# Binder notes: the Tyr-centred loop site on a glutathione peroxidase

A tyrosine in a surface loop is the hub of this site, and residues from all three binding loops of the nanobody meet it. The target is a glutathione peroxidase from Betaproteobacteria, one of a family of enzymes that reduce peroxides. The binder is a nanobody, a single antibody domain with three variable loops, CDR1 to CDR3. Every structure and every binding outcome described here is computed; none has been measured in a laboratory.

Target sequence: MGRTSRALQMTLQTKAASAAFLLLISSSVLGAQPAEKNSACPALWQKTFPRLQDDKPQDLCQYGGKVALVVNTASYCGFTSQYEGLEKVYARYQAQGLVVLGFPSNDFGQQEPGNSKQIADFCFNTYGVKFPMFAKTSVTGNAANPLFRELAHQTGSTPRWNFHKYLVDRQGKVVGAFHSETTPEDARLIAAIQKALKAP

Starting binder, the first running best: QVQLVESGGGLVQPGGSLRLSCAASRSIANVIYSGWYRQAPGKERESVASHLVKNFIMYADSVKGRFTISRDNAKNTVYLQMNSLKPEDTAVYYCTTGRPGERRQSWGQGTQVTVSS

Modelled complex:
């Protein structure tokens, strides 16, 4: 009995105020809309990459508000066992807002020569990776993709081998870079992830 | 430092077979990668066959069904059996191995394979 009476009162009140309020809000909202759109997705994430298994475009804005560990990967690398550690870190912190983003690259030592199907079979089926993986791309030098170019610019640290890691906070700011030898279980990396997850 | 020495290359007619061997100077029992690359004149070096961790094996599409990678850990040797050879398989073939925790793989100096009538 009280729900219909309240809804009707709110409807009548909003109708009476809507005509004048809409005209004023329209003027103010139009002036602010471009700034609101820019603040909704951090610039770092305003990029699209094909996902590894099927080349479907992935808008990285979906990761806004998450802490991201961004890793360039390779199947033929001495650090390839890090896939297991990366998956454990992902599983442990995913519910707190961590995502791990894997970017296969052949830039170092020709250690990722496979096609997308072979790379996907290795990482998803052989190593049981469940975090997002993207189509093979360049991550260093003049051919570096726009994401890795920006990551290197913000940190002064470009990937020098496979399994280089960047830590991105919830606002899309790069807050750490870790060399390939830094394992996913490394105490410094874990502490940095935990700190980034605690920040609003 | 691991030394890798390839052998078994040579001149062969189209449709023929060769078996390449790669002898390693250290144990290969714990490598995370062993494989074969090839380089034809004027072309980039390309992966041909690879044996990765967890017994995962990759072949280039151009050799799948014709080439077989294998290894014998007791002999520290990696093999490439090449059947139904084509002129397009003419290249220098390089053996490579990768060890846990190391950035660069080790490379052999290569063995020439020439497929010609």
């Amino acid at each position: 009995m009280g729900r219909t009476s309240r809804a009707l009162q709110m409807t009548l009140q909003t109708k009476a105020a809507s005509a004048a309020f809409l005209l004023l809000i329209s003027s103010s909202v139009l002036g602010a809309q471009p700034a609101e759109k820019n603040s909704a997705c951090p610039a770092l994430w305003q990029k699209t990459f094909p996902r590894l298994q099927d080349d479907k475009p992935q808008d990285l804005c979906q990761y806004g508000g998450k802490v991201a560990l961004v890793v360039n990967t390779a199947s033929y690398c001495g650090f390839t066992s890090q896939y297991e550690g990366l998956e454990k870190v992902y599983a442990r912190y995913q519910a707190q807002g961590l995502v791990v983003l894997g970017f296969p690259s052949n830039d170092f030592g020709q250690q990722e020569p496979g096609n997308s199907k072979q790379i996907a079979d290795f990482c998803f089926n052989t190593y049981g990776v469940k975090f997002p993986m993207f189509a093979k791309t360049s991550v260093t030098g003049n051919a570096a993709n726009p994401l890795f170019r920006e990551l290197a610019h913000q940190t002064g640290s470009t990937p020098r081998w496979n399994f280089h890691k960047y830590l991105v906070d919830r606002q899309g700011k790069v807050v750490g870079a870790f060399h390939s030898e830094t394992t996913p279980e490394d105490a410094r990396l874990i502490a940095a992830i935990q700190k980034a997850l605690k920040a609003p | 430092q691991v030394q890798l020495v390839e052998s078994g290359g040579g001149l062969v007619q189209p449709g023929g077979s060769l078996r390449l061997s790669c002898a390693a100077s250290r144990s290969i029992a714990n490598v995370i990668y062993s494989g074969w690359y090839r380089q034809a004149p004027g072309k980039e070096r390309e992966s041909v066959a690879s044996h990765l961790v967890k017994n995962f094996i990759m072949y280039a599409d151009s050799v799948k069904g014709r080439f077989t990678i294998s290894r014998d850990n007791a002999k520290n040797t990696v093999y490439l059996q090449m059947n139904s050879l084509k002129p397009e398989d003419t290249a220098v073939y390089y053996c490579t191995t990768g060890r846990p925790g190391e950035r660069r793989q080790s490379w052999g100096q290569g063995t020439q394979v020439t497929v010609s009538s």

Numbering simply counts along each chain as shown, not by an antibody scheme. The hub is target Tyr76. Around it lie the target's Gly78 and Phe79, a loop at Gln110 to Asn115, a helical patch with Phe122 and Tyr127, and a loop pair with Trp161 and Glu181. In the starting binder, CDR1 and CDR2 cover Tyr76 and the helical patch, while CDR3 reaches towards Phe79, Trp161 and Glu181.

## CDR1 tyrosine and CDR3 tip

The first candidate combines Y33A in CDR1 with R104P in CDR3, and it is predicted to bind worse than the running best. Binder Tyr33 lies against target Tyr76, and Ala33 still touches it, but with a much smaller side chain. Binder Arg104 rests on target Trp161, as does Pro104. Loss of the aromatic ring at 33 may contribute, though the pair cannot be separated. The running best stays unchanged.

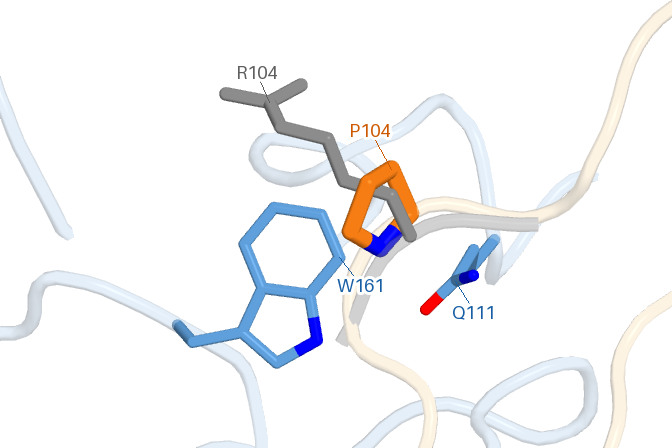
Close-up of R104P with target Gln111 and Trp161; the old side chain is gray, the new one orange and the target's residues blue. Only one of the repeated predictions is pictured each time, with dashes for its possible hydrogen bonds; the discussion ignores those that don't recur across predictions.

The next swap is G101R, in CDR3, and it ranks level with the running best, which stays. Binder Gly101 pairs backbone to backbone with target Gly78, and Arg101 keeps that hydrogen bond. A contact made by the backbone probably depends little on which side chain is present. Binder Gln105 loses its hydrogen bond to the backbone of target Gly109, without a visible penalty.

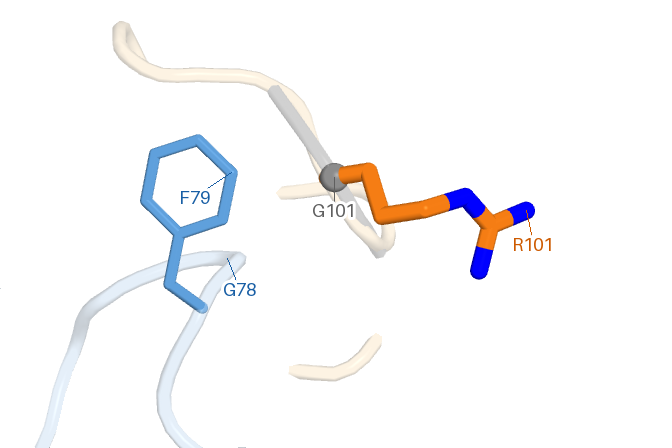
Close-up of G101R with target Gly78 and Phe79.

Y33D returns to the CDR1 tyrosine, and this candidate is computed to be strongly unfavorable. Where binder Tyr33 covers target Tyr76, Asp33 makes only slight contact. A small, charged side chain is likely a poor substitute for an aromatic ring here. Binder Gln105 also loses its contacts with target Gly109 and Gln111, while binder Ser47 gains a hydrogen bond to Tyr76. The swap is dropped.

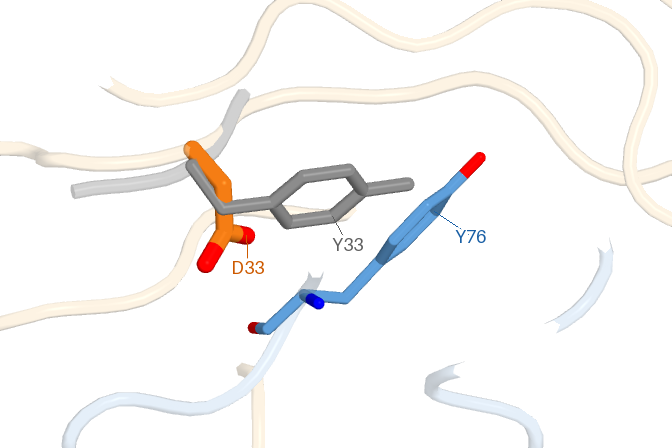
Close-up of Y33D with target Tyr76.

## CDR2 centre and CDR3 arginine

L52Y in CDR2 and R103N in CDR3 come together, and the candidate is expected to reduce affinity sharply. In the running best, binder Leu52 packs against target Tyr76 and Phe122. Binder Arg103 lies on target Phe79 and Trp161 and forms a salt bridge with target Glu181, despite having target Arg160 nearby. With both swaps, the model no longer settles on a trustworthy placement, so new contacts cannot be read. Losing the positive charge opposite Glu181 may matter, but L52Y could equally be responsible. Neither swap is kept.

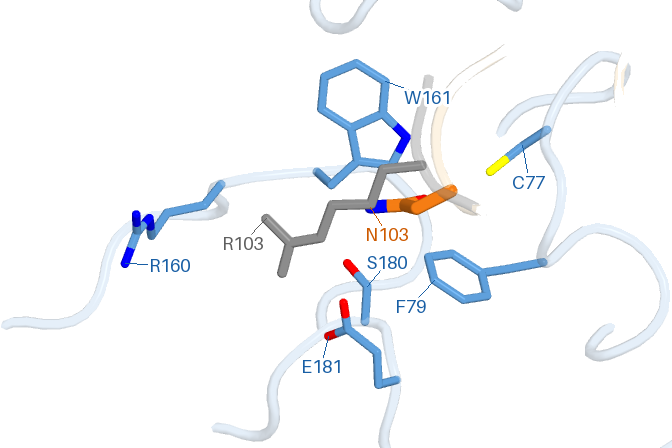
Close-up of R103N, with the variant laid onto the earlier design's pose, and target Cys77, Phe79, Arg160, Trp161, Ser180 and Glu181.

S50R, also in CDR2, ranks far lower than the running best. Binder Ser50 is small and hydrogen-bonds to target Tyr76; Arg50 instead lies against Tyr76 and Pro113. Binder Tyr33 gains contacts with target Cys77 and Gln111, but binder Lys54 loses its salt bridge with target Glu84. The likeliest reason is bulk: a long side chain seems to disturb its surroundings. The running best keeps Ser50.

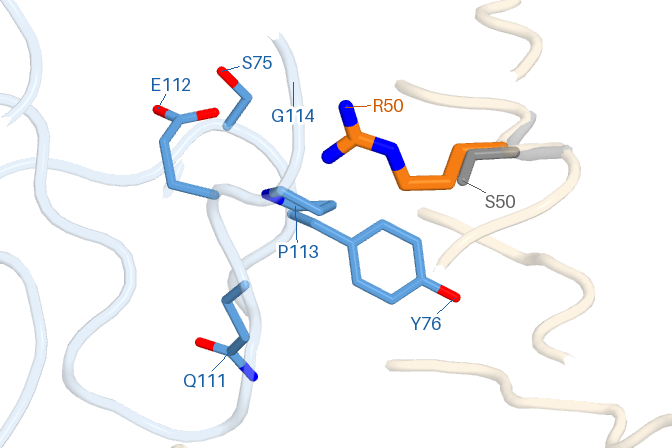
Close-up of S50R with target Ser75, Tyr76, Gln111, Glu112, Pro113 and Gly114.

## Aromatic and aliphatic contacts around the hub

Y33F removes only the hydroxyl group from the CDR1 tyrosine, and the candidate is predicted to bind about as well as the running best. Phe33 covers target Tyr76 just as Tyr33 does, which suggests that the ring matters more than the hydroxyl. Binder Arg45 gains a backbone hydrogen bond to target Gln110, while Gln105 loses contacts with target Gly109 and Gln111. With no gain, Tyr33 stays.

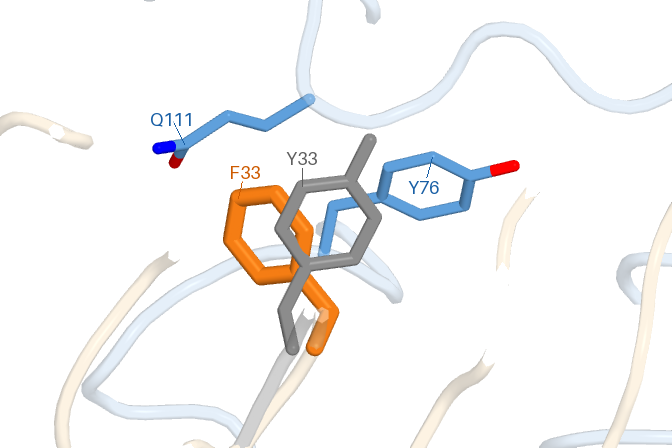
Close-up of Y33F with target Tyr76 and Gln111.

L52R in CDR2 is tried alongside R99K in CDR3, and the pair is computed to be unfavorable. Arg52 keeps Leu52's packing on target Tyr76 and Phe122 and adds hydrogen bonds to target Ser75. Position 99 only grazes target Gly78 before and after. Binder Tyr37 loses its packing on Tyr76, but the contacts do not fully explain the drop. Both positions revert.

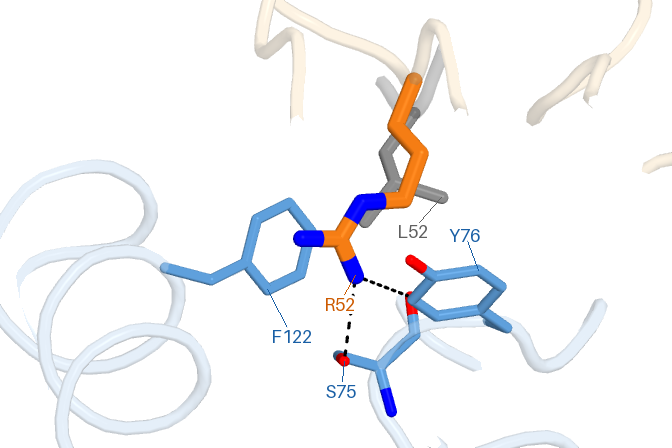
Close-up of L52R with target Ser75, Tyr76 and Phe122.

I32L in CDR1 and R103F in CDR3 form the next pair, which ranks lower than the running best. Leu32 packs on target Gly78 as Ile32 does. Phe103 still covers target Phe79 and Trp161 and keeps its backbone hydrogen bonds to Gln111 and Trp161, but it cannot form Arg103's salt bridge with target Glu181. That lost charge pairing is a plausible cause, though I32L is not ruled out. The running best remains.

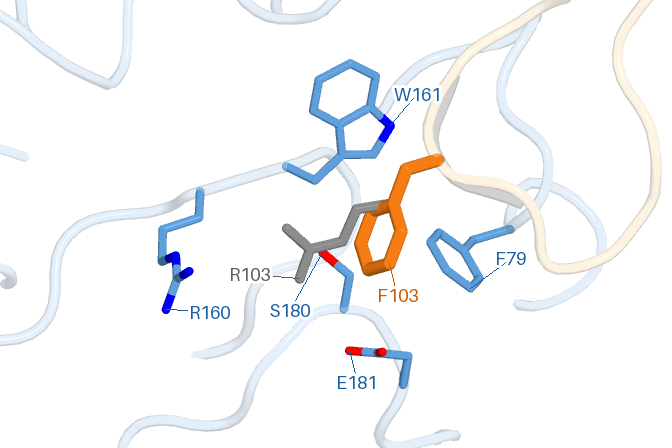
Close-up of R103F with target Phe79, Arg160, Trp161, Ser180 and Glu181.

## CDR3 stem and CDR1 aliphatic

P100H, in CDR3, makes no clear difference to predicted binding. Binder Pro100 merely grazes target Gly78, whereas His100 forms a hydrogen bond to target Ser81. One added polar contact evidently need not improve the ranking. Pro100 stays.

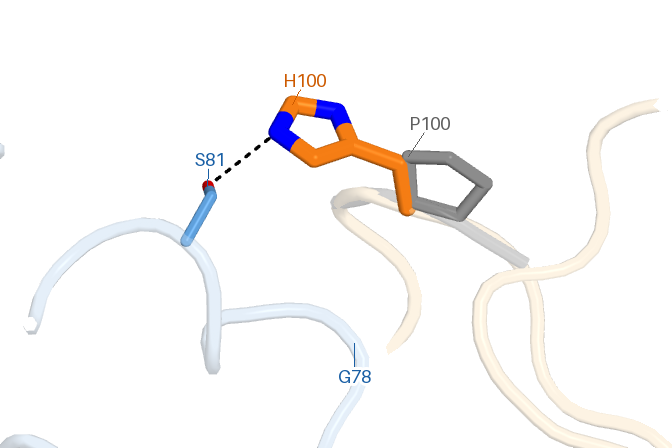
Close-up of P100H with target Gly78 and Ser81.

I32V, in CDR1, is expected to enhance affinity, and it becomes part of the running best. Binder Ile32 packs on target Gly78; the slightly smaller Val32 makes only light contact with target Cys77, Gly78 and Thr80. The listed contacts do not explain the gain, although the smaller side chain may simply fit more easily.

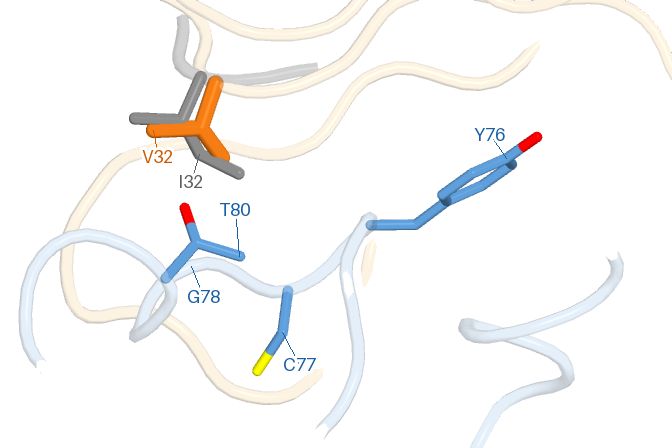
Close-up of I32V with target Tyr76, Cys77, Gly78 and Thr80.

G98N and Q105Y, both in CDR3, are added together, and this candidate is predicted to bind better. Gly98 has no steady target contact, while Asn98 hydrogen-bonds to the backbone of target Tyr76. Gln105 hydrogen-bonds to target Gln111 and the backbone of Gly109; Tyr105 instead packs on target Tyr76, Gln110 and Gln111 and hydrogen-bonds to the backbone of Gln110. The added polar contact and aromatic surface probably help, in unknown shares. Both swaps carry forward.

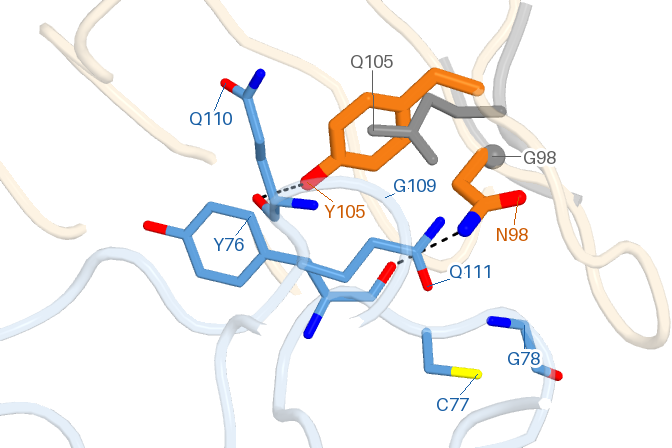
Close-up of Q105Y and G98N with target Tyr76, Cys77, Gly78, Gly109, Gln110 and Gln111.

N98K then tests the new asparagine, and the candidate ranks far lower. Lys98 keeps the hydrogen bond to the backbone of target Tyr76 and even adds one to target Gln111, and binder Leu52 gains packing on target Ser75. The contacts therefore do not explain the loss; the longer, charged side chain may carry a cost they do not show. Asn98 stays.

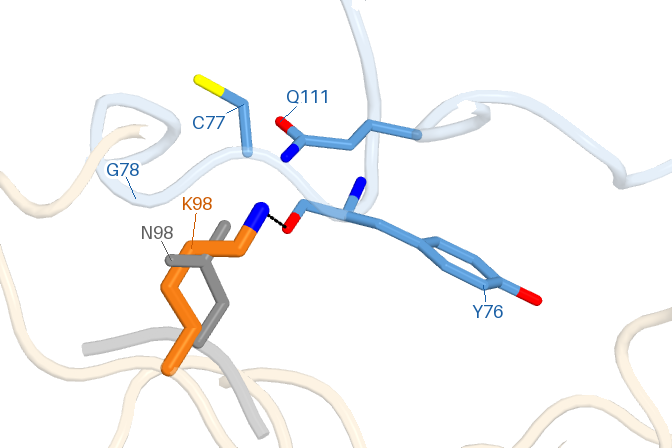
Close-up of N98K with target Tyr76, Cys77, Gly78 and Gln111.

## CDR2 small residue and CDR3 tip

S50G in CDR2 and G101N in CDR3 make up a joint candidate that is computed to be favorable. Gly50 gives up Ser50's hydrogen bond to target Tyr76 and only brushes it. Asn101 keeps the backbone pairing with target Gly78 and adds packing on target Phe79. That extra packing may help, but the two effects are not separated. Both swaps join the running best.

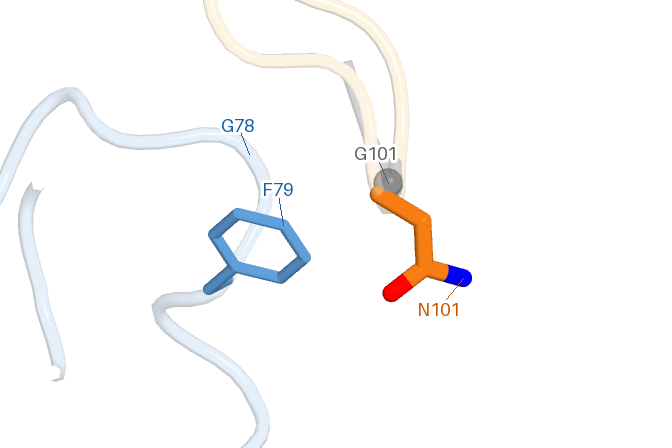
Close-up of G101N with target Gly78 and Phe79.

N101G and R103K follow as a pair, and they leave predicted binding about level with the running best. Gly101 loses the packing on target Phe79 but keeps the backbone pairing with Gly78. Lys103 retains Arg103's packing on target Phe79 and Trp161 and its salt bridge with Glu181, in keeping with its shared positive charge. The running best keeps Asn101 and Arg103.

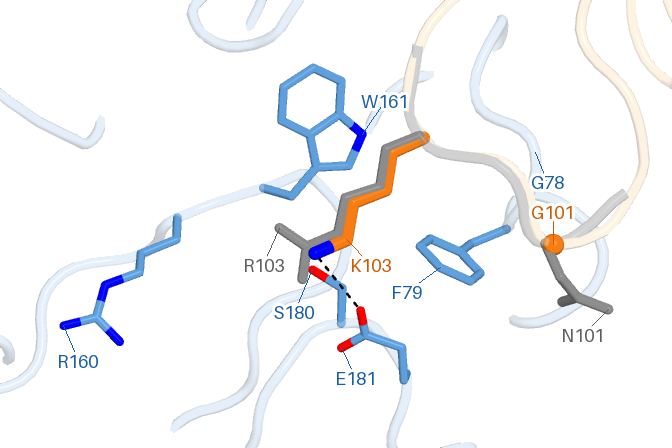
Close-up of R103K and N101G with target Gly78, Phe79, Arg160, Trp161, Ser180 and Glu181.

## Outer CDR2 and CDR3 stem

F56I in CDR2 joins Y105D in CDR3, and the candidate is predicted to bind far worse. Binder Phe56 packs on target Asp121 and Phe122, but Ile56 reaches only target Thr126. Tyr105 packs on target Tyr76 and Gln111, while Asp105 keeps just a hydrogen bond to Gln111. Both swaps remove an aromatic ring, a likely though unseparated cause. Neither is kept.

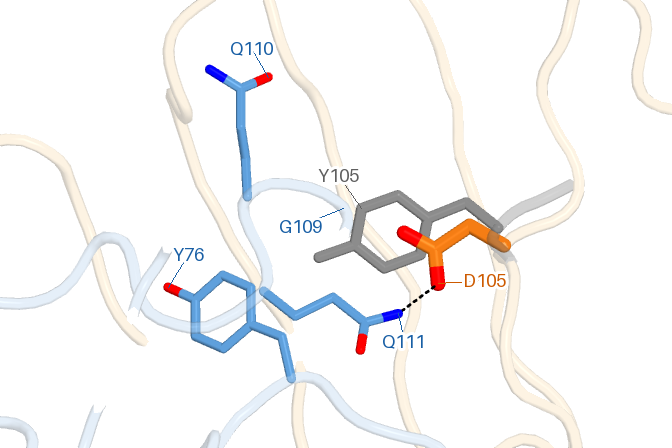
Close-up of Y105D with target Tyr76, Gly109, Gln110 and Gln111.

N98D and P100A, both in CDR3, are tried together, and they are expected to reduce affinity greatly. The whole binder shifts to a different pose, with Asp98 against target His179 and Ala100 against target Ser157. Asn98's hydrogen bond to the backbone of target Tyr76 is gone. The new negative charge may contribute, but the changed pose prevents a clean comparison. The running best stands.

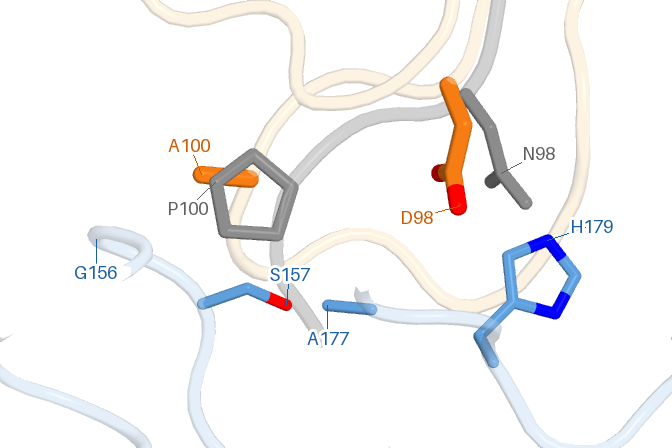
Close-up of N98D and P100A, with the old binder laid onto the new pose, and target Gly156, Ser157, Ala177 and His179.

G50Y and K54L, both in CDR2, make a candidate that ranks far lower. Gly50 lightly touches target Tyr76, and Lys54 packs on target Thr126. After the swaps no dependable placement emerges, so their new contacts are unknown. Bulk at 50 is a reasonable suspect, given the small residue it replaces, but K54L is not cleared. Neither swap is adopted.

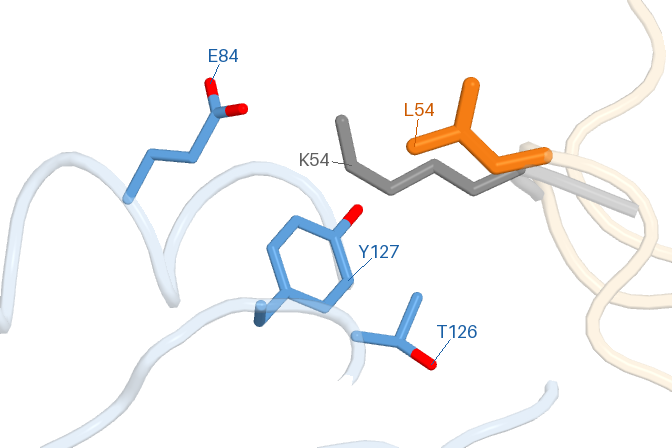
Close-up of K54L, with the variant laid onto the earlier design's pose, and target Glu84, Thr126 and Tyr127.

## The assembled interface

The overall best is therefore the running best that carries I32V, S50G, G98N, G101N and Q105Y. It is predicted to bind far better than the starting binder, and its modelled interface is confident.

Best binder: QVQLVESGGGLVQPGGSLRLSCAASRSIANVVYSGWYRQAPGKERESVAGHLVKNFIMYADSVKGRFTISRDNAKNTVYLQMNSLKPEDTAVYYCTTNRPNERRYSWGQGTQVTVSS

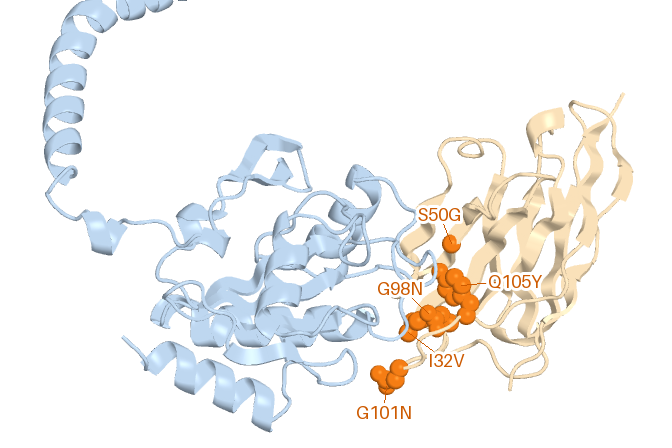
The whole complex, with the target pale blue, the binder pale orange and the side chains that differ from the start shown as orange spheres.

## What this target wants from a binder

The predictions favor an aromatic side chain at binder position 33, over target Tyr76: Tyr and Phe rank alike, Asp ranks far lower, and Ala does poorly in a pair. They also favor Tyr at 105, where it reaches Tyr76 and Gln111, although both swaps tried there came with others. At 98, Asn suits the backbone of Tyr76. Lys is clearly unfavorable there, and Asp fares badly alongside P100A.

Position 50 seems to want something small. Arg alone is strongly unfavorable, Tyr fails in a pair, and Gly appears in a favorable one. Val is the best choice seen at 32. At 101, the backbone pairing with target Gly78 persists with Gly, Arg or Asn, so the side chain looks flexible.

At 103, a positive charge facing target Glu181 is the sensible default: Lys holds level in its pair, while the pairs with Asn and Phe rank lower. Leu52, Phe56 and Lys54 cover the hub and the helical patch, and every candidate that changes them loses ground, always with a second swap present. They are best left alone until tested singly.

The main things to avoid are an acid at 33, bulk at 50 and a charge at 98. Counting hydrogen bonds is also a poor guide, since L52R, P100H and N98K all add some without any predicted gain.